# A nanobody against an archaeal 5-formyltetrahydrofolate cyclo-ligase

An aspartate on a surface loop, ringed by nanobody side chains, was the most distinctive residue of this site on 5-formyltetrahydrofolate cyclo-ligase from Euryarchaeota. All structures and binding effects described here were computed, and none was measured.

Target sequence: MLSKSELRARVKEKMKNLDYSKKNIMDEKIRNNVYKIPEYIDADIIFSYVSKEKEVDTLDLIDHSMTQGKIVCVPLTKKEGNSLEARRIDTLNDLRTGNFNILEPKEGTKIVDPKEIEILFIPGLAFGTGFERLGRGGGYFDRFLLQSTGLKVGLAYEFQIFESLPTQKHDIKMDIIITDERIISHV

Starting nanobody: QVQLVESGGGLVQAGGSLRLSCAASGFTFVILLERWYRQAPGKEREWVAAILVSSDSTYYADSVKGRFTISRDNAKNTVYLQMNSLKPEDTAVYYCNVVERRSPRNKNHYWGQGTQVTVSA

Predicted complex (target, then binder):
């Protein structure tokens, strides 16, 4: 079993070497796999992380969801308490560049109760075939997900999927993992 | 029994206005979301506007933003679509959609029969 450190280094190297043209194709495959699942099609209130350059792209997923009449929430990191809020956005223009060059919702966006969210798209460093999620640290998403009741969907490239991960017993598992190659779900 | 009764469609000249209504009754659980969709001949149904009932927050497709207004009368359990500055491209059958939520993953979608809106040049 690889350590968190070793997994982080391996994933970073694969990401660093990922051609942006190939990344765009892989991102599109992931988006198309999301659009096929009944839980997304039927969802009226969704949550998605707002992707950075080295993550599966979610900006097109967010925009598409809004054009379908879905209510879209994105995370706002709260400075105190090391926690996330779900904030509603109406357009991509409700996002601004925040600290560390991360897009986040503007002030004045409305808070959404996590229990109202039907499906959540979640980032990670790596995902396990047992639906484990290894985050980047700090536990922000794990704490947020404890408050939520919706379907938890990990978005990842296939090279981020491992048979086993060094996770703790109380780490939150995904319900579905979607990659550029497949949809991993319980049968 | 859930019933949706749509009204207010008709023929109007370009630049004119219409107000659609959708009266909803017979729901057992909480109404989450009320929406308007439209379908022009030979095209897929498209979303137009939505209102989240708990907060009265409103949402619009780009093609109607600034011209259409969705609203709700909570006492009458009725949703409205005020359509201003109508264009021939707005010609379609307009459908009311209501989402009833029993639990986070158990919802029912209800659709009206549709009301025709025709915008002449």
């Amino acid at each position: 079993m690889l350590s968190k450190s070793e997994l982080r280094a391996r994933v970073k190297e694969k990401m660093k070497n990922l051609d942006y043209s190939k990344k765009n194709i892989m991102d599109e495959k992931i988006r198309n796999n999301v659009y096929k699942i009944p839980e997304y099609i039927d969802a009226d209130i969704i949550f998605s992380y707002v992707s950075k350059e080295k993550e599966v792209d979610t900006l097109d997923l967010i925009d598409h969801s809004m054009t379908q009449g879905k209510i879209v929430c994105v995370p706002l990191t709260k400075k105190e308490g090391n926690s996330l809020e779900a904030r509603r956005i109406d357009t991509l223009n409700d996002l601004r560049t925040g600290n560390f060059n991360i897009l986040e919702p503007k002030e004045g966006t409305k808070i959404v109760d996590p229990k109202e969210i039907e499906i959540l798209f979640i980032p990670g460093l790596a995902f396990g075939t047992g639906f484990e999620r290894l985050g980047r640290g700090g536990g922000y998403f794990d704490r947020f997900l404890l408050q939520s009741t919706g379907l938890k969907v990990g978005l990842a490239y296939e090279f981020q999927i491992f048979e086993s991960l060094p996770t703790q017993k109380h780490d939150i598992k995904m319900d579905i993992i979607i990659t550029d190659e497949r949809i991993i779900s319980h049968v | 029994q859930v019933q949706l009764v749509e009204s207010g469609g008709g023929l109007v000249q370009a630049g004119g206005s219409l107000r659609l209504s959708c009266a909803a009754s017979g729901f057992t659980f909480v109404i989450l979301l009320e929406r308007w969709y439209r379908q022009a001949p030979g095209k897929e149904r498209e979303w137009v506007a939505a209102i989240l009932v708990s907060s009265d927050s409103t949402y619009y497709a780009d093609s109607v933003k600034g011209r259409f207004t969705i609203s709700r009368d909570n006492a009458k359990n009725t949703v409205y679509l005020q359509m201003n500055s109508l264009k021939p491209e707005d010609t379609a059958v307009y459908y009311c959609n209501v989402v009833e939520r029993r639990s986070p993953r158990n919802k029912n979608h209800y659709w009206g029969q549709g009301t025709q809106v025709t915008v002449s040049a």

Numbering runs sequentially along each chain and follows no antibody scheme. At the start, target Asp44 was surrounded by binder Leu33 and Arg35 from CDR1 and Val99, Lys107 and His109 from CDR3, while CDR2 lay against target Ile71 and Arg88. Each mutant was made from the best design so far, called the parent.

## CDR2 and the target's strands

The first mutant combined Ser55→Thr, Tyr59→Phe and Arg105→His. Ser55 had no stable partner, Tyr59 rested on target Ile71, Arg88 and Asp90 and hydrogen-bonded to Arg88, and Arg105 lay against target Gly150 and Leu151, bonding to the glycine's backbone. The mutant ranked higher and became the parent. Thr55 stayed free, His105 grazed target Thr149, and Phe59 kept the packing without the hydrogen bond. Binder Leu33 also gained target Ile71, while binder Trp47 lost target Gln68. The tyrosine hydroxyl seemed dispensable, though no single edit could be credited.

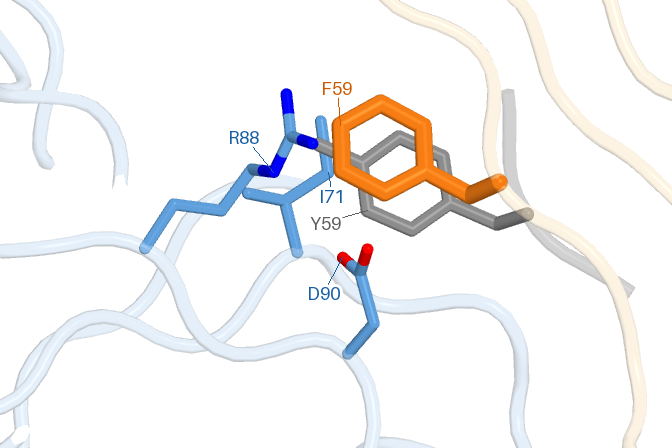
Tyr59→Phe beside target Ile71, Arg88 and Asp90, with the old side chain gray, the new one orange and target residues blue. Throughout, dashed lines are the polar contacts of just the one model drawn; the text follows the consensus of the predictions, so the two can differ.

Leu52→Phe and Ser57→Gln changed a leucine that touched target Ile71 and a serine that hydrogen-bonded to target Arg88. This mutant was far inferior by the score and was dropped. It could not be placed reliably on the target, perhaps because the larger side chains crowded CDR2 away from the strands.

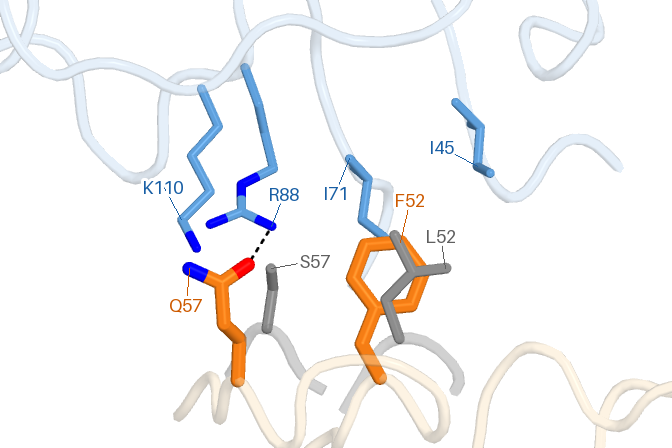
Ser57→Gln and Leu52→Phe with target Ile45, Ile71, Arg88 and Lys110.

## Around target Asp44 and Ile71

Val99→Arg replaced a small side chain lying against target Asp44. The edit was predicted to weaken binding greatly, and the parent stayed. No dependable complex emerged. Although arginine complements aspartate in charge, it probably found little room in a spot already flanked by binder Arg35 and Lys107.

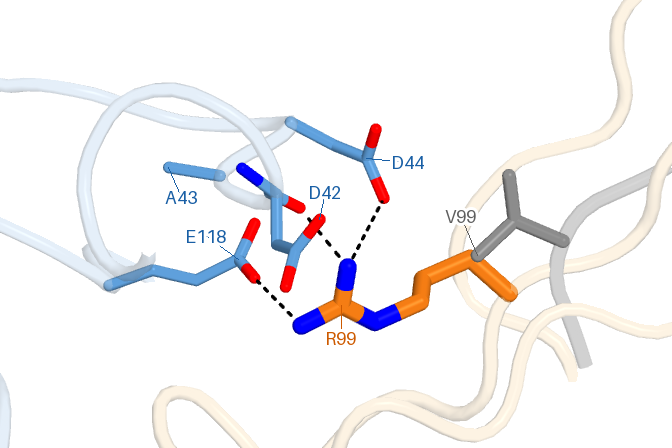
Val99→Arg with target Asp42, Ala43, Asp44 and Glu118.

Leu32→Pro came with Phe59→Val. The leucine had touched target Ile45, and the ring had covered target Ile71, Arg88 and Asp90. The pair ranked far lower and was discarded, its binding mode uncertain. Proline may have distorted CDR1, or valine may have been too short to replace the ring.

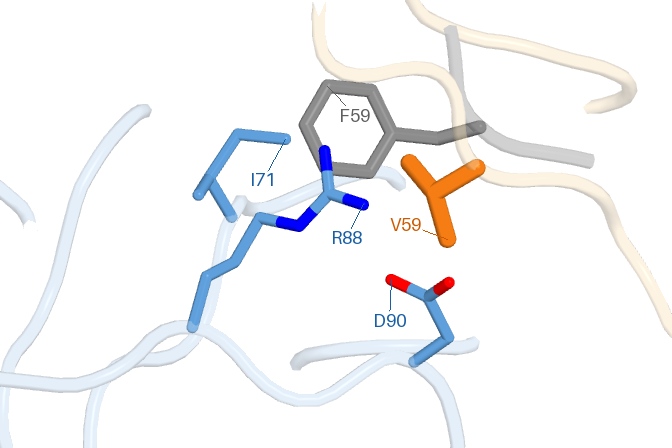
Phe59→Val with target Ile71, Arg88 and Asp90.

Leu33→Ile altered a side chain nestled against target Asp44 and Ile71. The mutant was inferior by the score, so leucine remained. Isoleucine kept both partners, and binder Trp47 even gained target Thr67 and Gln68, so the contacts did not explain the loss.

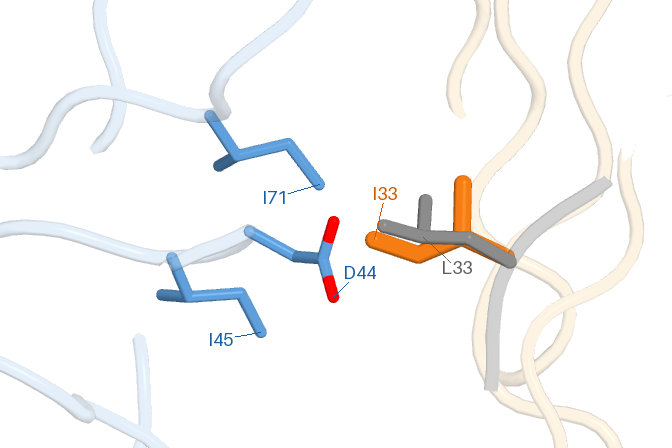
Leu33→Ile with target Asp44, Ile45 and Ile71.

The next mutant carried Leu32→Lys, Leu33→Phe and His109→Gln. In the parent, Leu32 met target Ile45, Leu33 met target Asp44 and Ile71, and His109 hydrogen-bonded to that aspartate. The mutant ranked far lower and was set aside without a trustworthy structure. A charge beside a hydrophobic residue, an oversized ring or an altered hydrogen bond could each have been responsible.

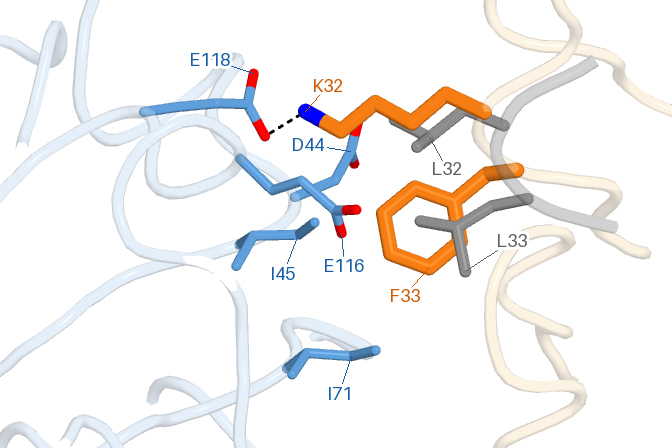
Leu33→Phe and Leu32→Lys with target Asp44, Ile45, Ile71, Glu116 and Glu118.

Arg35→Tyr exchanged a residue that formed a salt bridge with target Asp44 and a hydrogen bond to the backbone of target Gly69. Predicted binding weakened sharply, and arginine was retained. The mutant had no convincing placement. Tyrosine cannot supply a positive charge, which suggested that the arginine's link between these loops anchored the interface.

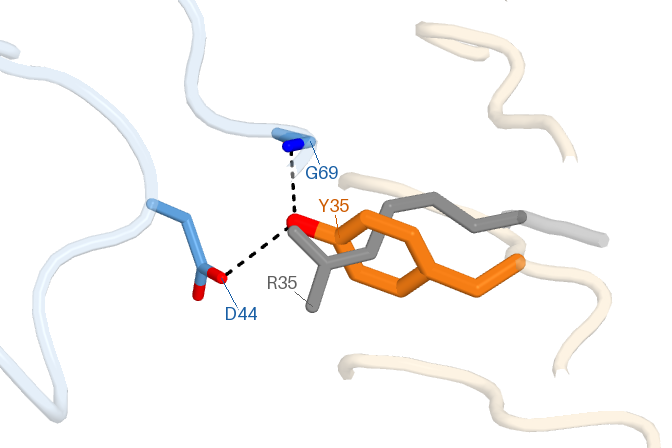
Arg35→Tyr with target Asp44 and Gly69.

Phe59→Ser and Lys107→Leu touched separate patches. Phe59 lay over target Ile71, Arg88 and Asp90, while Lys107 paired with target Asp44 and Glu118 and bonded to the backbone of target Asp42. Far inferior by the score, this mutant was not kept. Its geometry was unresolved, but losing either the ring's packing or a positive charge among acids could have been costly.

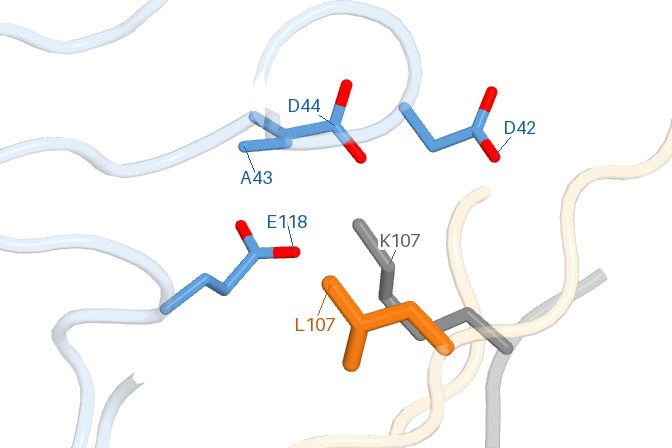
Lys107→Leu with target Asp42, Ala43, Asp44 and Glu118.

Leu33→Val, Ser54→Tyr and Phe59→Asp were tried together. Ser54 had no lasting contact, whereas Leu33 and Phe59 shared target Ile71 among their partners. The mutant ranked far below the parent, which stood. No reliable complex was found. Both shortened side chains may have uncovered Ile71, and target Asp90 may have repelled the new aspartate.

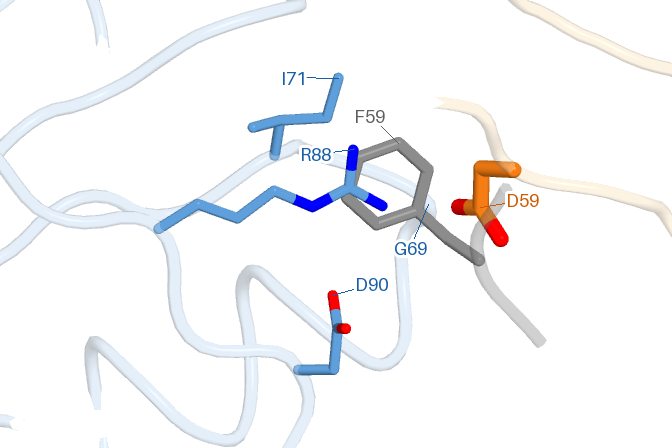
Phe59→Asp with target Gly69, Ile71, Arg88 and Asp90.

## CDR3 and the glutamate loop

Glu100→Asp and Pro104→Val changed CDR3 residues that had no persistent contact with the target. Together they were predicted to strengthen binding greatly, and this mutant became the parent. Asp100 remained unengaged, but Val104 settled against target Glu116 and Glu118. Binder Arg101 gained a hydrogen bond to the Glu116 backbone, and binder Trp47 picked up target Thr67 and Gln68. Removing proline may have let the loop fit more closely, although the two edits were never separated.

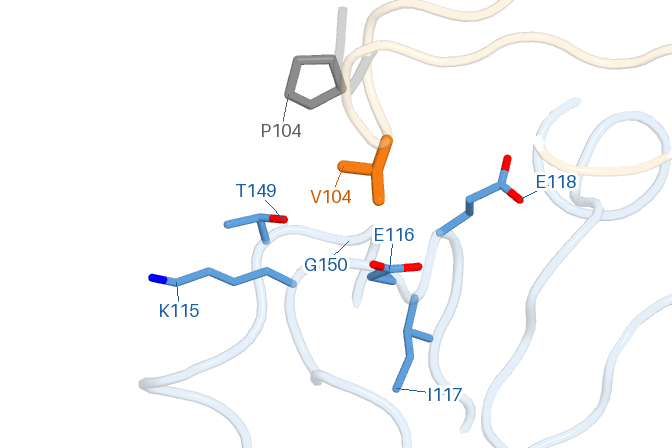
Pro104→Val with target Lys115, Glu116, Ile117, Glu118, Thr149 and Gly150.

Val104→His and His109→Arg replaced the valine on target Glu116 and Glu118 and the histidine bonded to target Asp44. The result was far inferior by the score and was abandoned. With no credible placement to inspect, one possible reading was that extra bulk outweighed any attraction to the acids.

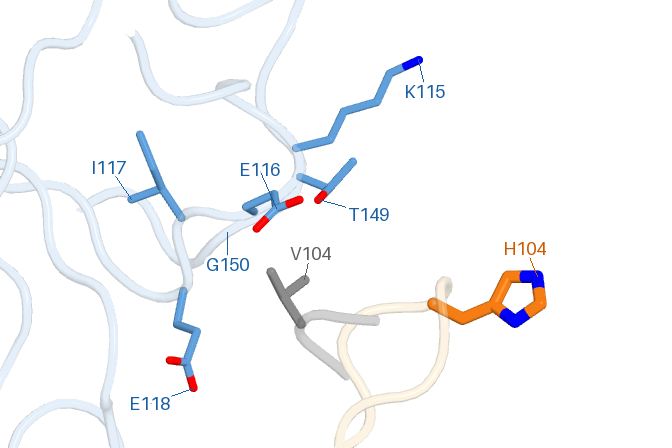
Val104→His, laid onto the parent's pose, with target Lys115, Glu116, Ile117, Glu118, Thr149 and Gly150.

## The surface around target Arg88

Leu32→Met and Phe59→Leu altered the contact with target Ile45 and the ring over target Ile71, Arg88 and Asp90. This mutant ranked lower and was not carried forward. Met32 still reached Ile45, and Leu59 held Ile71 and Asp90 but lost Arg88. A flat ring probably covered the arginine better, though methionine could have shared the blame.

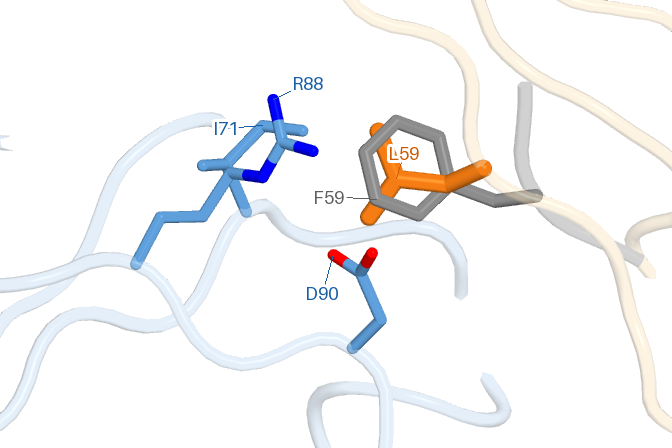
Phe59→Leu with target Ile71, Arg88 and Asp90.

Thr55→Asp changed a residue that only brushed target Arg88. The mutant was superior by the score and became the parent. Asp55 formed salt bridges with target Arg88 and Lys110, so the gain from this lone edit most likely came from matching a basic patch on an otherwise largely acidic site.

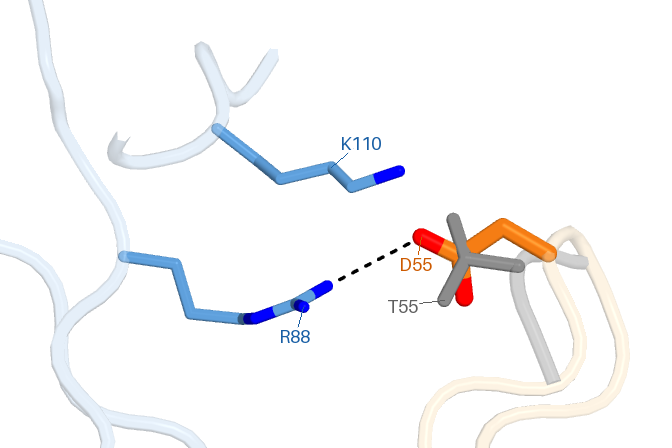
Thr55→Asp with target Arg88 and Lys110.

Another mutant combined Ser57→Arg, Phe59→Tyr and Lys107→Asn. Ser57 had bonded to target Arg88, Phe59 had rested against it, and Lys107 had bridged target Asp44 and Glu118. The edits were predicted to weaken binding severely and were dropped, with no well-defined complex. Tyrosine had fitted in the starting design, so the likelier causes were an arginine facing Arg88 or the loss of the lysine's charge.

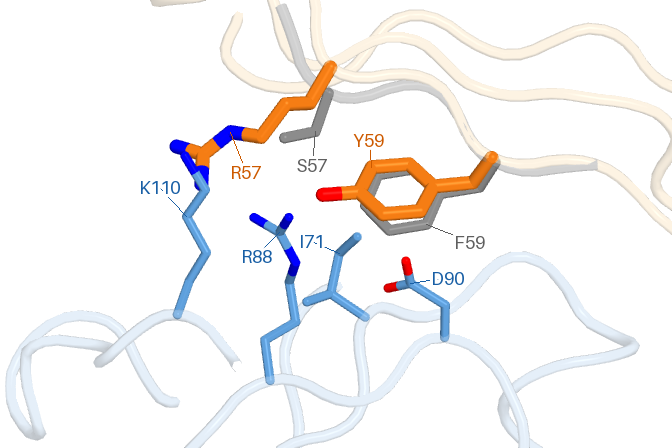
Phe59→Tyr and Ser57→Arg, laid onto the parent's pose, with target Ile71, Arg88, Asp90 and Lys110.

Arg35→Asn, Asp55→Gln and Phe59→Asp replaced the partner of target Asp44 and Gly69, the partner of target Arg88 and Lys110, and the ring over target Ile71. The mutant ranked far lower, leaving the parent in place. Its position on the target was uncertain, plausibly because salt bridges and hydrophobic packing were removed at once.

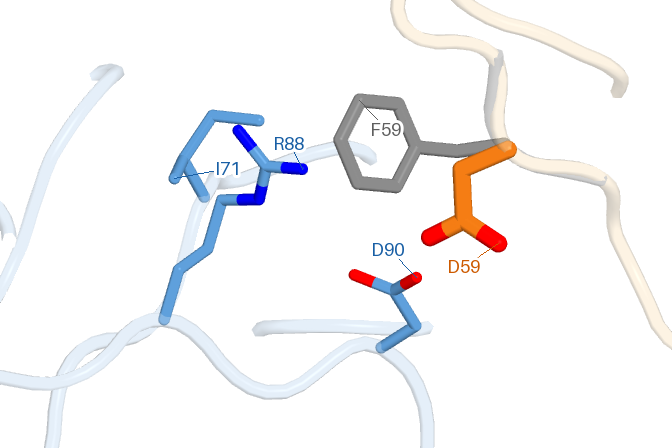
Phe59→Asp, laid onto the parent's pose, with target Ile71, Arg88 and Asp90.

## The whole interface

The best design carried Ser55→Asp (by way of threonine), Tyr59→Phe, Glu100→Asp, Pro104→Val and Arg105→His. It ranked far higher than the start, and its interface was predicted with confidence. In that model, binder Tyr37 and His105 bonded to the backbones of target Gln68 and Thr149, respectively, and binder Arg101 formed a salt bridge with target Glu116.

Final nanobody: QVQLVESGGGLVQAGGSLRLSCAASGFTFVILLERWYRQAPGKEREWVAAILVSDDSTFYADSVKGRFTISRDNAKNTVYLQMNSLKPEDTAVYYCNVVDRRSVHNKNHYWGQGTQVTVSA

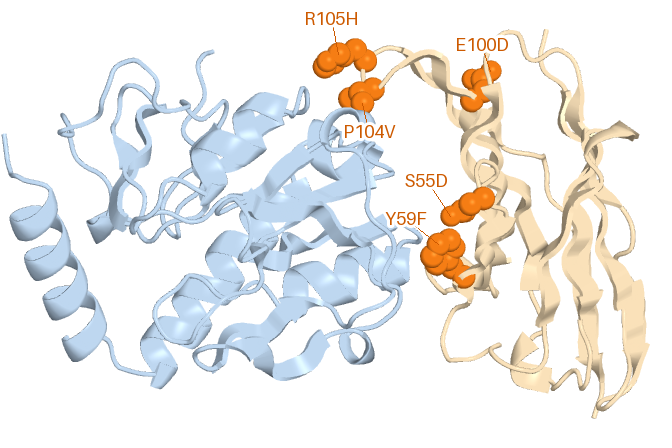
The final complex, with the target pale blue, the binder pale orange and side chains that differ from the start as orange spheres.

The predictions favored a binder that held target Asp44 with Arg35, Lys107 and His109, backed by the aliphatic Leu33 and compact Val99, with Leu32 on target Ile45. On the target's strands, they favored phenylalanine at binder position 59, a small hydrogen-bonding serine at 57 and an aspartate at 55 facing target Arg88 and Lys110. In CDR3, they preferred Val104 against the target's glutamates, in company with Asp100. They disfavored replacing binder Arg35, Leu33 or Val99 in the ways tried, and every combination that removed the ring at 59 fared worse. Acidic as the site was, no mutant that introduced an arginine or lysine ranked higher, so charge appeared to help only where the side chain also fitted.